Mutating a nanobody against a bacterial zinc-finger protein

The target is a bacterial transcription factor zinc-finger domain-containing protein.

Target sequence: MECPVCKEPMIILELDEVEIDYCAQCSGIWLDSGELELLLGEAGESLALEKAEVGEKSLRCPICMRKMKKVYMGSEKVLIDSCPAGHGLWFDEGELHQVILAASGPESRIASLLKSMFEDLEKK

Starting nanobody, numbered sequentially along the chain: QLQLVESGGGLVQAGGSMRLSCAASGSIIGLLMGWHRQAPGKQRELVAAILRVFTYRDDSVKGRFTISRDNTKNTVYLQMNSLKVEDTAVYYCARITGYGGYYNYWGQGTQVTVSS

In silico complex, binder last:
């Protein structure tokens, strides 16, 4: 699978049963449909997608090559790309981490685990 | 420029364990770091990689090798268990870039020799 931005092959990385495709060139991340829910568990129920009306050029889905749509995710309205055919989500550098942190309630088990593993050292 | 220094290699009997260390001259937070190995007469191959909490391991080492990091020491580790003679190689630490490993930043390597 090639990066929607760089067109370079991406590396599949794992945490438990969650797989991400990572671009070593631009640090972007692709999540297949369903992977974000596996990553966040019940905390993902608080993540809403809202259409975003931005004039920026859309990226293409690395699976079907359709133009992706810009959507806001979560309460912080992180701007991401979504495949219209439902293949997955594209996160620019740092955006997945931002979504994870924003979705972290004190009781979110997966978000708390990821926070512990990151040790909040990601703030650079 | 990031400098990488490997250590921990040596001679070990088959079935044994060994931990390699890769000390970086600067922060590795947010960088894709990994271990490659090169056996005599073979191409250098990716063994394991780590980005924050996400990891990759080659199928040949799954269940036996574990990659980890210590951000306070800017160090990446490769824990190797149940070693086999075919694991004999020079092991290289790398910061992995997006060009299929071609433009990686490499250390000098550490020899691992597994005797039967």
């Amino acid at each position: 699978m090639e990066c929607p931005v760089c067109k370079e092959p991406m590396i599949i990385l794992e945490l438990d049963e969650v797989e991400i495709d990572y671009c070593a060139q631009c640090s972007g991340i692709w999540l297949d449909s369903g992977e974000l829910e596996l990553l966040l568990g019940e905390a993902g129920e608080s993540l809403a997608l809202e259409k975003a009306e931005v004039g920026e050029k859309s990226l293409r889905c690395p699976i079907c090559m359709r133009k992706m749509k810009k959507v806001y995710m979560g309460s912080e309205k992180v701007l991401i790309d979504s495949c219209p055919a439902g293949h997955g989500l594209w996160f620019d550098e740092g955006e997945l981490h931002q979504v994870i942190l924003a979705a972290s309630g004190p009781e979110s088990r997966i978000a708390s685990l990821l926070k512990s593993m990151f040790e909040d050292l990601e703030k650079k | 420029q990031l400098q990488l220094v490997e250590s921990g290699g040596g001679l070990v009997q088959a079935g044994g364990s060994m931990r390699l260390s890769c000390a970086a001259s600067g922060s590795i937070i947010g960088l894709l770091m990994g271990w490659h190995r090169q056996a005599p007469g073979k191409q250098r191959e990716l063994v394991a990689a780590i980005l924050r909490v996400f990891t990759y391991r080659d199928d040949s080492v799954k269940g036996r090798f574990t990659i980890s990091r210590d951000n306070t020491k800017n160090t990446v580790y490769l824990q190797m268990n149940s070693l086999k003679v075919e694991d004999t190689a020079v092991y290289y630490c790398a910061r992995i870039t997006g060009y299929g490993g071609y433009y990686n930043y490499w250390g000098q390597g550490t020899q691992v020799t597994v005797s039967s």

Every structure and outcome here comes from computational prediction of the complex, with nothing measured experimentally.

1. The first design carries the binder mutations L51->S and Y99->R. In the starting baseline, L51 in CDR2 rests against target L13 and Y22, and Y99 in CDR3 against target E8. The design ranks far lower, and no reliable binding pose emerges. Serine probably gives up a useful hydrophobic contact, but the arginine may share the blame.

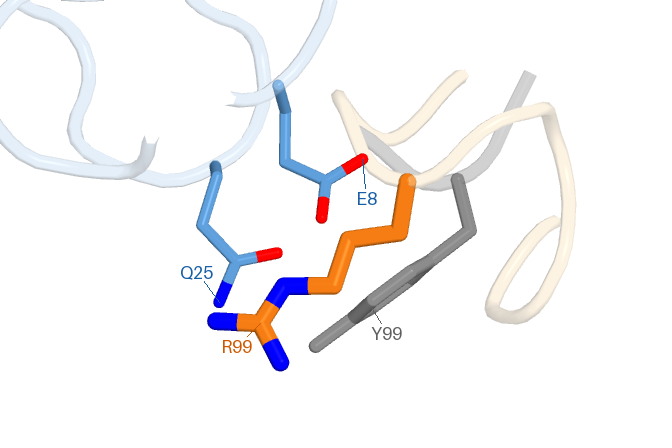
Y99->R is overlaid on the baseline pose near target E8 and Q25, with the old side chain gray, the new one orange and target residues blue. Dashes in these pictures mark polar contacts in a single prediction; the description keeps to bonds found in a majority of the models.

2. F54->P and Y56->F both alter CDR2. Binder F54 lies among target L13, E14, L15, I20 and L39, while Y56 only grazes target I12 and L13. The result is a much poorer predicted binder, with an uncertain placement. Proline removes the aromatic ring and restricts the backbone, making it the likelier cause, though neither mutation is tested alone.

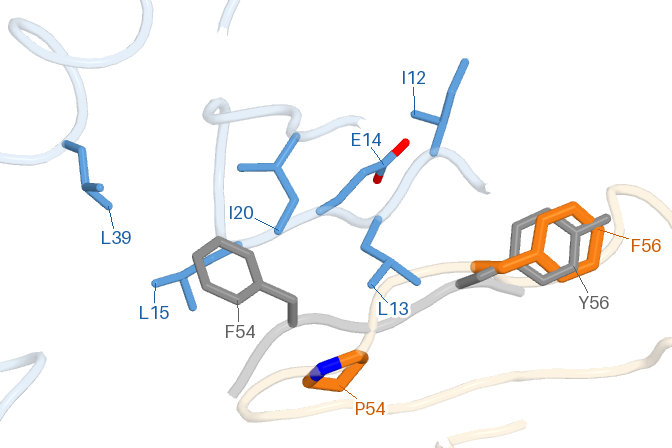
F54->P and Y56->F are overlaid on the baseline pose beside target I12, L13, L15 and I20.

3. G98->L adds a side chain to a CDR3 glycine that lightly touches target A24 and Q25. Predicted affinity is far lower, and the complex cannot be modelled with confidence. Because this mutation stands alone, it suggests that the position has little room or needs the backbone freedom of glycine.

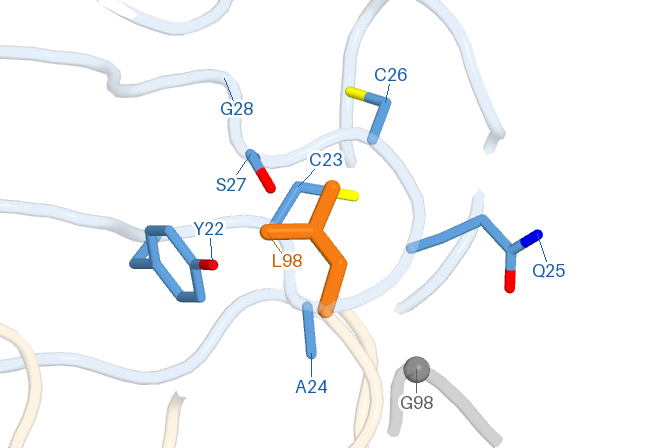
G98->L is overlaid on the baseline pose beside target Y22 through G28.

4. I29->L changes a CDR1 residue that brushes target L121. The ranking is essentially unchanged, and the baseline stays. Leucine brushes target F118 instead, so one marginal hydrophobic contact appears to replace another.

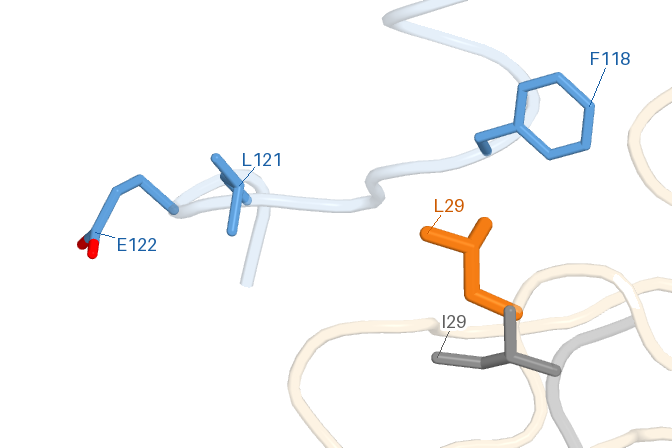
I29->L is shown near target F118, L121 and E122.

5. R52->N and F54->Q replace a CDR2 arginine that has no steady partner and the ring lying against target L13, L15 and I20. This design ranks far worse, with no dependable pose. A polar glutamine plausibly suits that hydrophobic patch poorly, although its effect cannot be separated from the asparagine's.

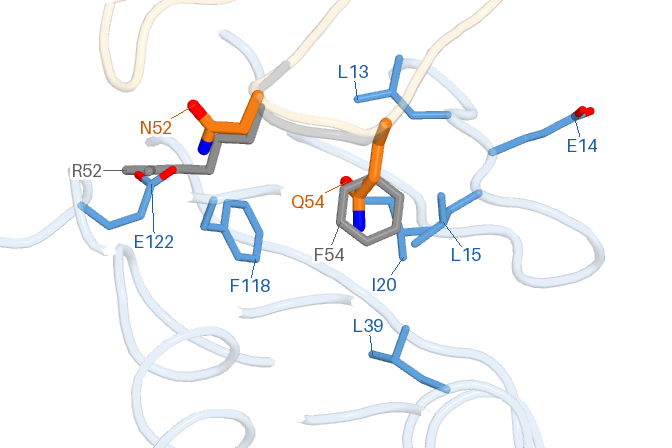
R52->N and F54->Q are overlaid on the baseline pose near target L13, L15, I20 and F118.

6. V53->Y and F54->M alter neighbours in CDR2, where V53 contacts target L15 and M117 and F54 covers the patch around target L13. Together they are predicted to weaken binding greatly. The pose is too uncertain to read, but both replacements are largely nonpolar, which suggests that shape matters as well as hydrophobicity.

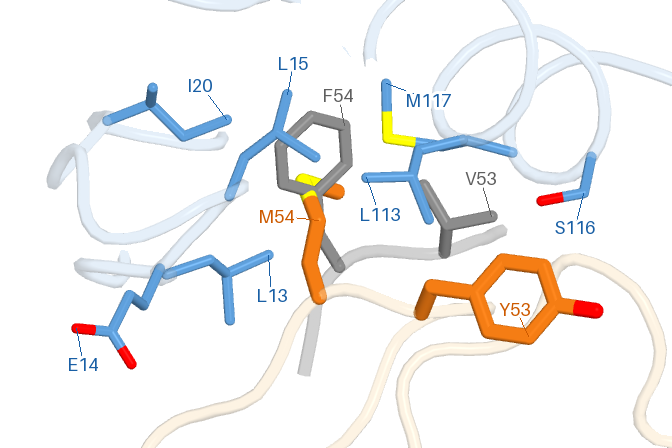
V53->Y and F54->M are shown with target L13, L15, L113 and M117.

7. T97->V and Y99->S change CDR3, where T97 skims target A24 and Y99 leans on target E8. The design ranks higher and becomes the baseline, carrying both mutations forward. V97 still only skims the target, but S99 hydrogen-bonds to target E8. Elsewhere, binder G98 gains a backbone-to-backbone hydrogen bond with target A24, binder R52 bonds to the backbone of target M117, and binder I29 meets target D120. A small hydroxyl side chain may suit the glutamate and let the loop settle closer, though the credit belongs to the pair.

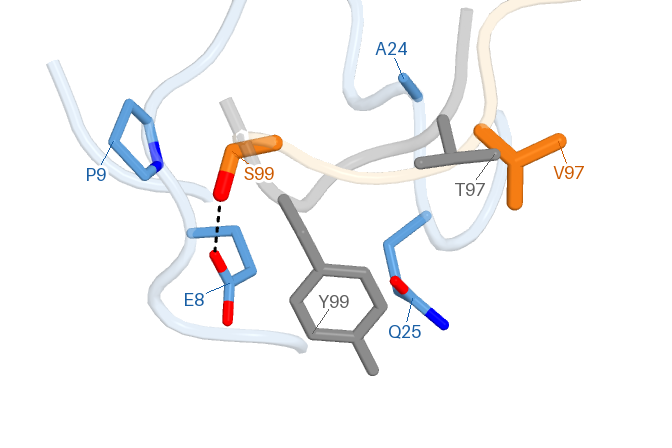
T97->V and Y99->S are shown with target E8, P9, A24 and Q25.

8. V53->I enlarges the valine beside target L15 and M117, while F54->L shrinks the residue over target L13 and I20. Predicted affinity falls far below the baseline's, and no trustworthy pose remains. Even conservative hydrophobic exchanges seem able to upset the fit of this part of CDR2.

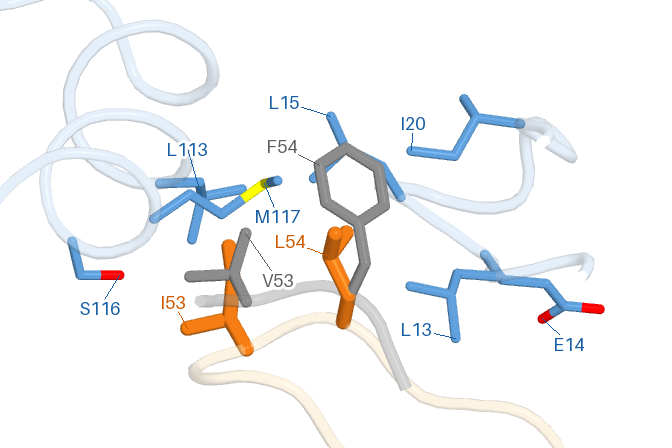
V53->I and F54->L are shown with target L13, L15, I20 and M117.

9. T55->V and S99->E change two hydrogen-bonding residues: T55 in CDR2 pairs its backbone with that of target E14, and S99 bonds to target E8. The design ranks much lower, and its contacts cannot be assigned reliably. Repulsion between the new glutamate and target E8 is a reasonable explanation, though the valine may contribute.

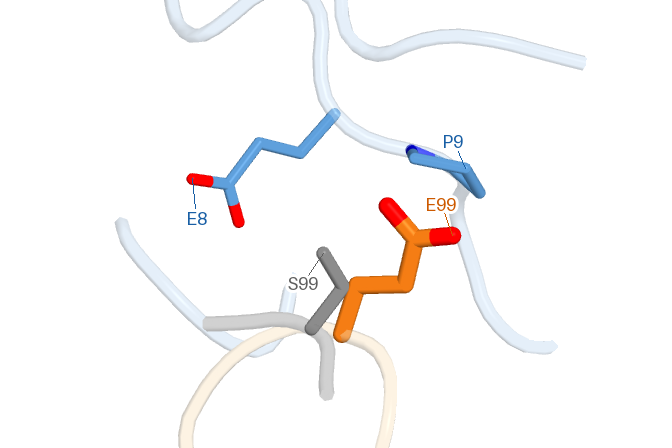
S99->E is shown beside target E8 and P9.

10. F54->M and G98->S replace the ring on the target L13 patch and the glycine whose backbone bonds to target A24. A far poorer predicted binder results, without a well-defined pose. Methionine may fill the patch less well, and serine may crowd CDR3, in keeping with design 3.

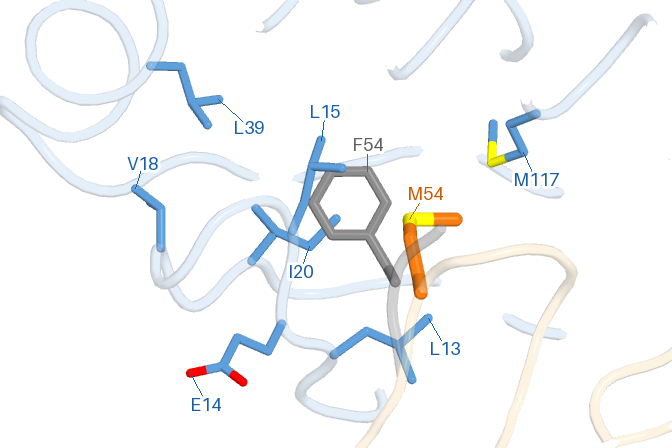
F54->M is shown among target L13, L15, V18, I20 and L39.

11. T55->Y and S99->K replace the residues bonded to target E14 and E8, respectively. This design ranks worse. Y55 keeps the backbone bond and also lies against target E14, while K99 touches target E8 without a hydrogen bond. Binder R52 loses its bond to target M117 and its contact with target F118. These losses may explain the decline, and an opposite charge near target E8 is apparently not enough to offset them.

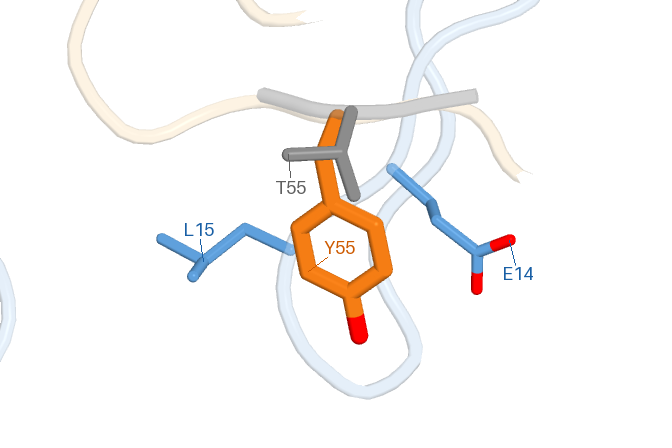
T55->Y is shown beside target E14 and L15.

12. R52->G removes an arginine that now bonds to the backbone of target M117 and lies against target M117 and F118. The mutation is predicted to strengthen binding and joins the baseline. G52 itself hardly reaches target S116 and M117, but binder I29 now contacts target S116, and binder G30 forms a backbone-to-backbone hydrogen bond with the same serine. Target M117 gains contact with binder L51 and loses it with binder V53. Removing a charged side chain from a largely hydrophobic helix face may let the neighbouring residues seat better.

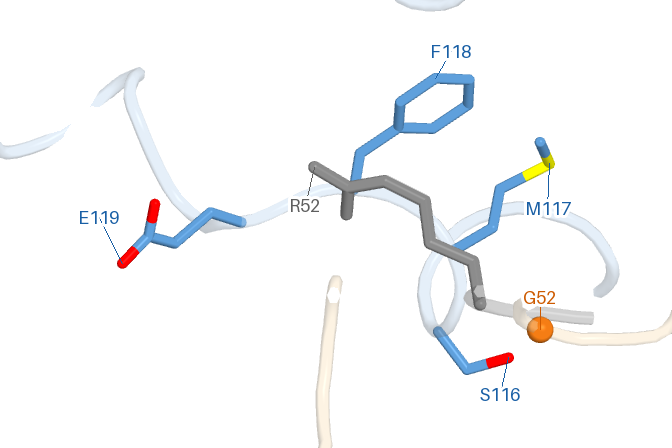
R52->G is shown with target S116, M117, F118 and E119.

13. F54->M is combined with S99->H. Binder F54 now contacts target L13, E14, L15, V18, I20, L114 and M117, while S99 hydrogen-bonds to target E8. The design ranks far worse. M54 no longer reaches target V18 or L114, and H99 rests on target P9 without the bonds to E8. The CDR1 contacts with target S116 also vanish, as does that of binder V53 with target L15. Thinner packing and lost hydrogen bonds probably both count.

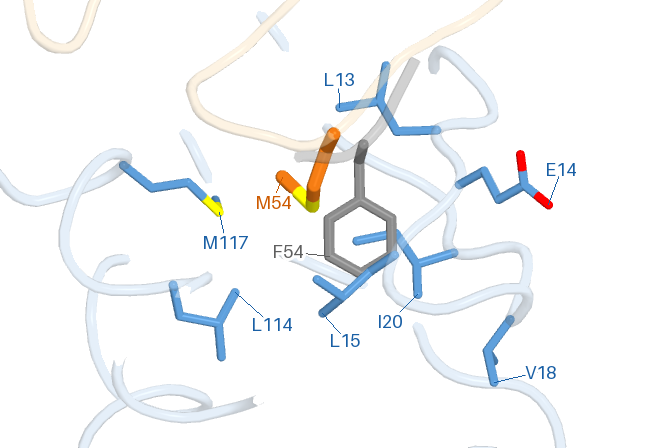
F54->M is shown with target L13, L15, V18, I20, L114 and M117.

14. G30->S and F54->L change the CDR1 glycine bonded to target S116 and the ring spanning the target's strands and helix. Predicted affinity is much lower, and the binder finds no convincing placement. Design 8 also contains F54->L, so an inadequate substitute for the ring is the simplest reading, though neither design isolates it.

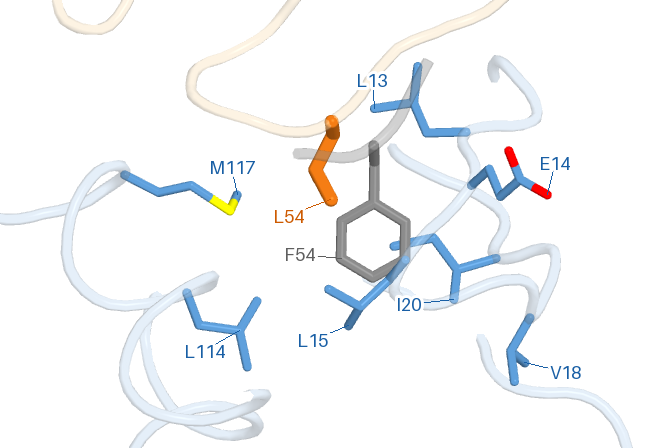
F54->L is shown among target L13, L15, V18, I20 and L114.

15. Y56->L replaces a CDR2 tyrosine that, in this baseline, sits against target I11. The design ranks lower. Leucine makes only glancing contact with target I11, I12 and L13, and binder S99 loses its backbone hydrogen bond to target E8. The shorter side chain probably cannot cover the strand as the ring does.

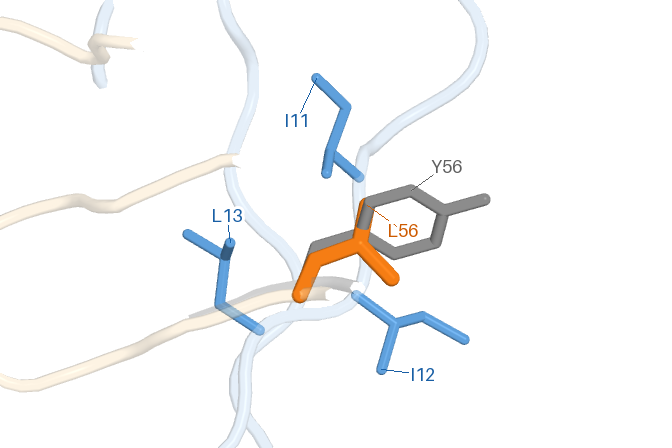
Y56->L is shown beside target I11, I12 and L13.

16. G30->I and G52->L give side chains to two glycines, the first bonded through its backbone to target S116 and the second just touching target S116 and M117. This is a better predicted binder, and it becomes the baseline. L52 nestles against target L114, M117 and F118, and binder V53 gains target L114. I30 gives up the backbone bond and merely grazes target L121. Binder I29 also leaves target S116, and binder L51 and F54 leave target M117. Hydrophobic packing at position 52 plausibly outweighs these losses, but the two mutations are not tested separately.

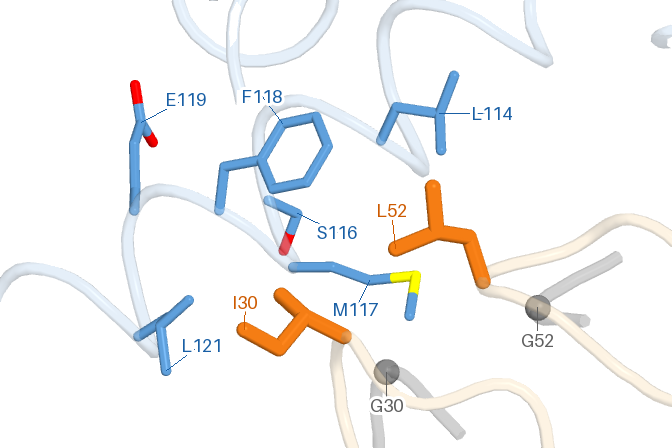
G30->I and G52->L are shown with target L114, S116, M117, F118 and L121.

17. F54->N and T55->Q put amides in place of the ring contacting target L13, V18, I20 and L114 and the threonine paired with target E14. The ranking drops sharply, and the modelled pose is unreliable. Asparagine is probably too small and polar for the patch, while the glutamine's part is unknown.

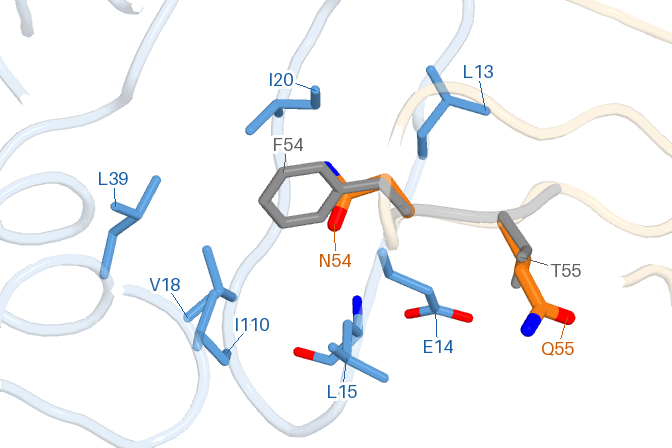
F54->N and T55->Q are overlaid on the baseline pose near target L13, E14, L15 and I20.

18. A49->G and F54->S shorten two CDR2 residues, an alanine in faint contact with target L13 and the phenylalanine covering the surrounding patch. The pair is predicted to weaken binding severely and yields no credible pose. Serine would leave much of that hydrophobic surface uncovered, and glycine may also loosen the binder's backbone.

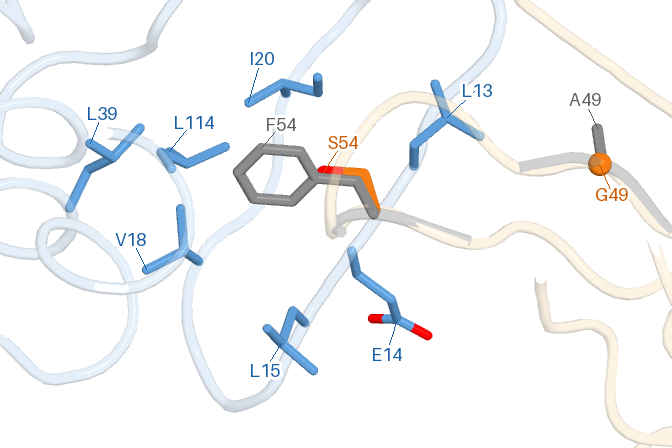
A49->G and F54->S are overlaid on the baseline pose near target L13, L15, I20 and L114.

19. L52->M exchanges the leucine lying against target L114, M117 and F118. The design ranks about level with the baseline, so leucine stays. Methionine reaches the same residues, although binder V53 loses contact with target L113. This helix face appears to accept either hydrophobic side chain.

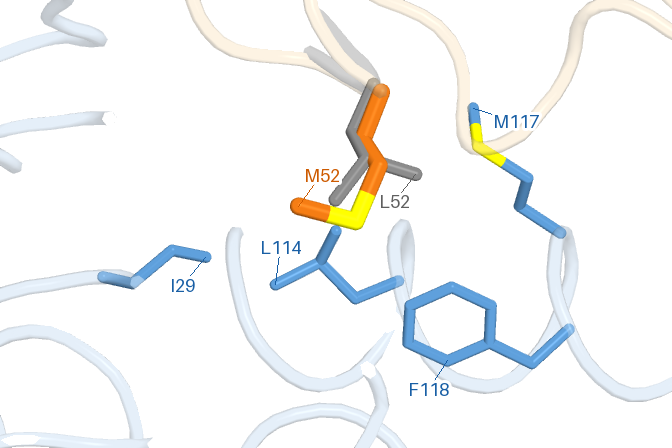
L52->M is shown with the target's I29, L114, M117 and F118.

Design 16 is the best overall and ranks far higher than the start, with a confidently predicted interface. Its net mutations are G30->I, R52->L (by way of glycine), T97->V and Y99->S.

Final sequence: QLQLVESGGGLVQAGGSMRLSCAASGSIIILLMGWHRQAPGKQRELVAAILLVFTYRDDSVKGRFTISRDNTKNTVYLQMNSLKVEDTAVYYCARIVGSGGYYNYWGQGTQVTVSS

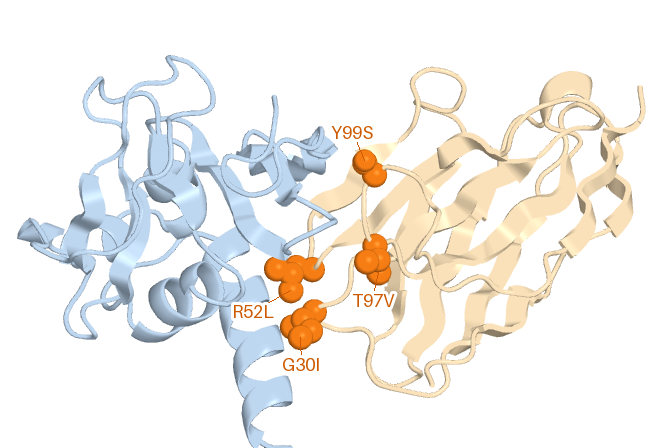
The final complex shows the target in pale blue and the binder in pale orange, with side chains that differ from the start as orange spheres.

The predictions favor a binder that covers the target's hydrophobic strand and helix surfaces, chiefly with CDR2. Binder L32 and L51 lie on target L13 and Y22, binder V53 meets target L15, L113 and L114, and binder F54 reaches from target L13 and I20 to L114. Phenylalanine is the favored choice at position 54: every design that replaces it ranks far lower, although each carries a second mutation. Position 52 does well with leucine or methionine against target L114, M117 and F118, and position 56 prefers tyrosine to leucine beside target I11.

Around this core, the predictions favor backbone hydrogen bonds from binder T55 to target E14 and from binder G98 to target A24, with a small serine at position 99 bonding to target E8. They argue against leucine at position 98 and arginine at position 52. With less certainty, because the mutations come in pairs, they also discourage polar residues at positions 51 and 54, larger residues at position 53, and bulky or charged ones at position 99.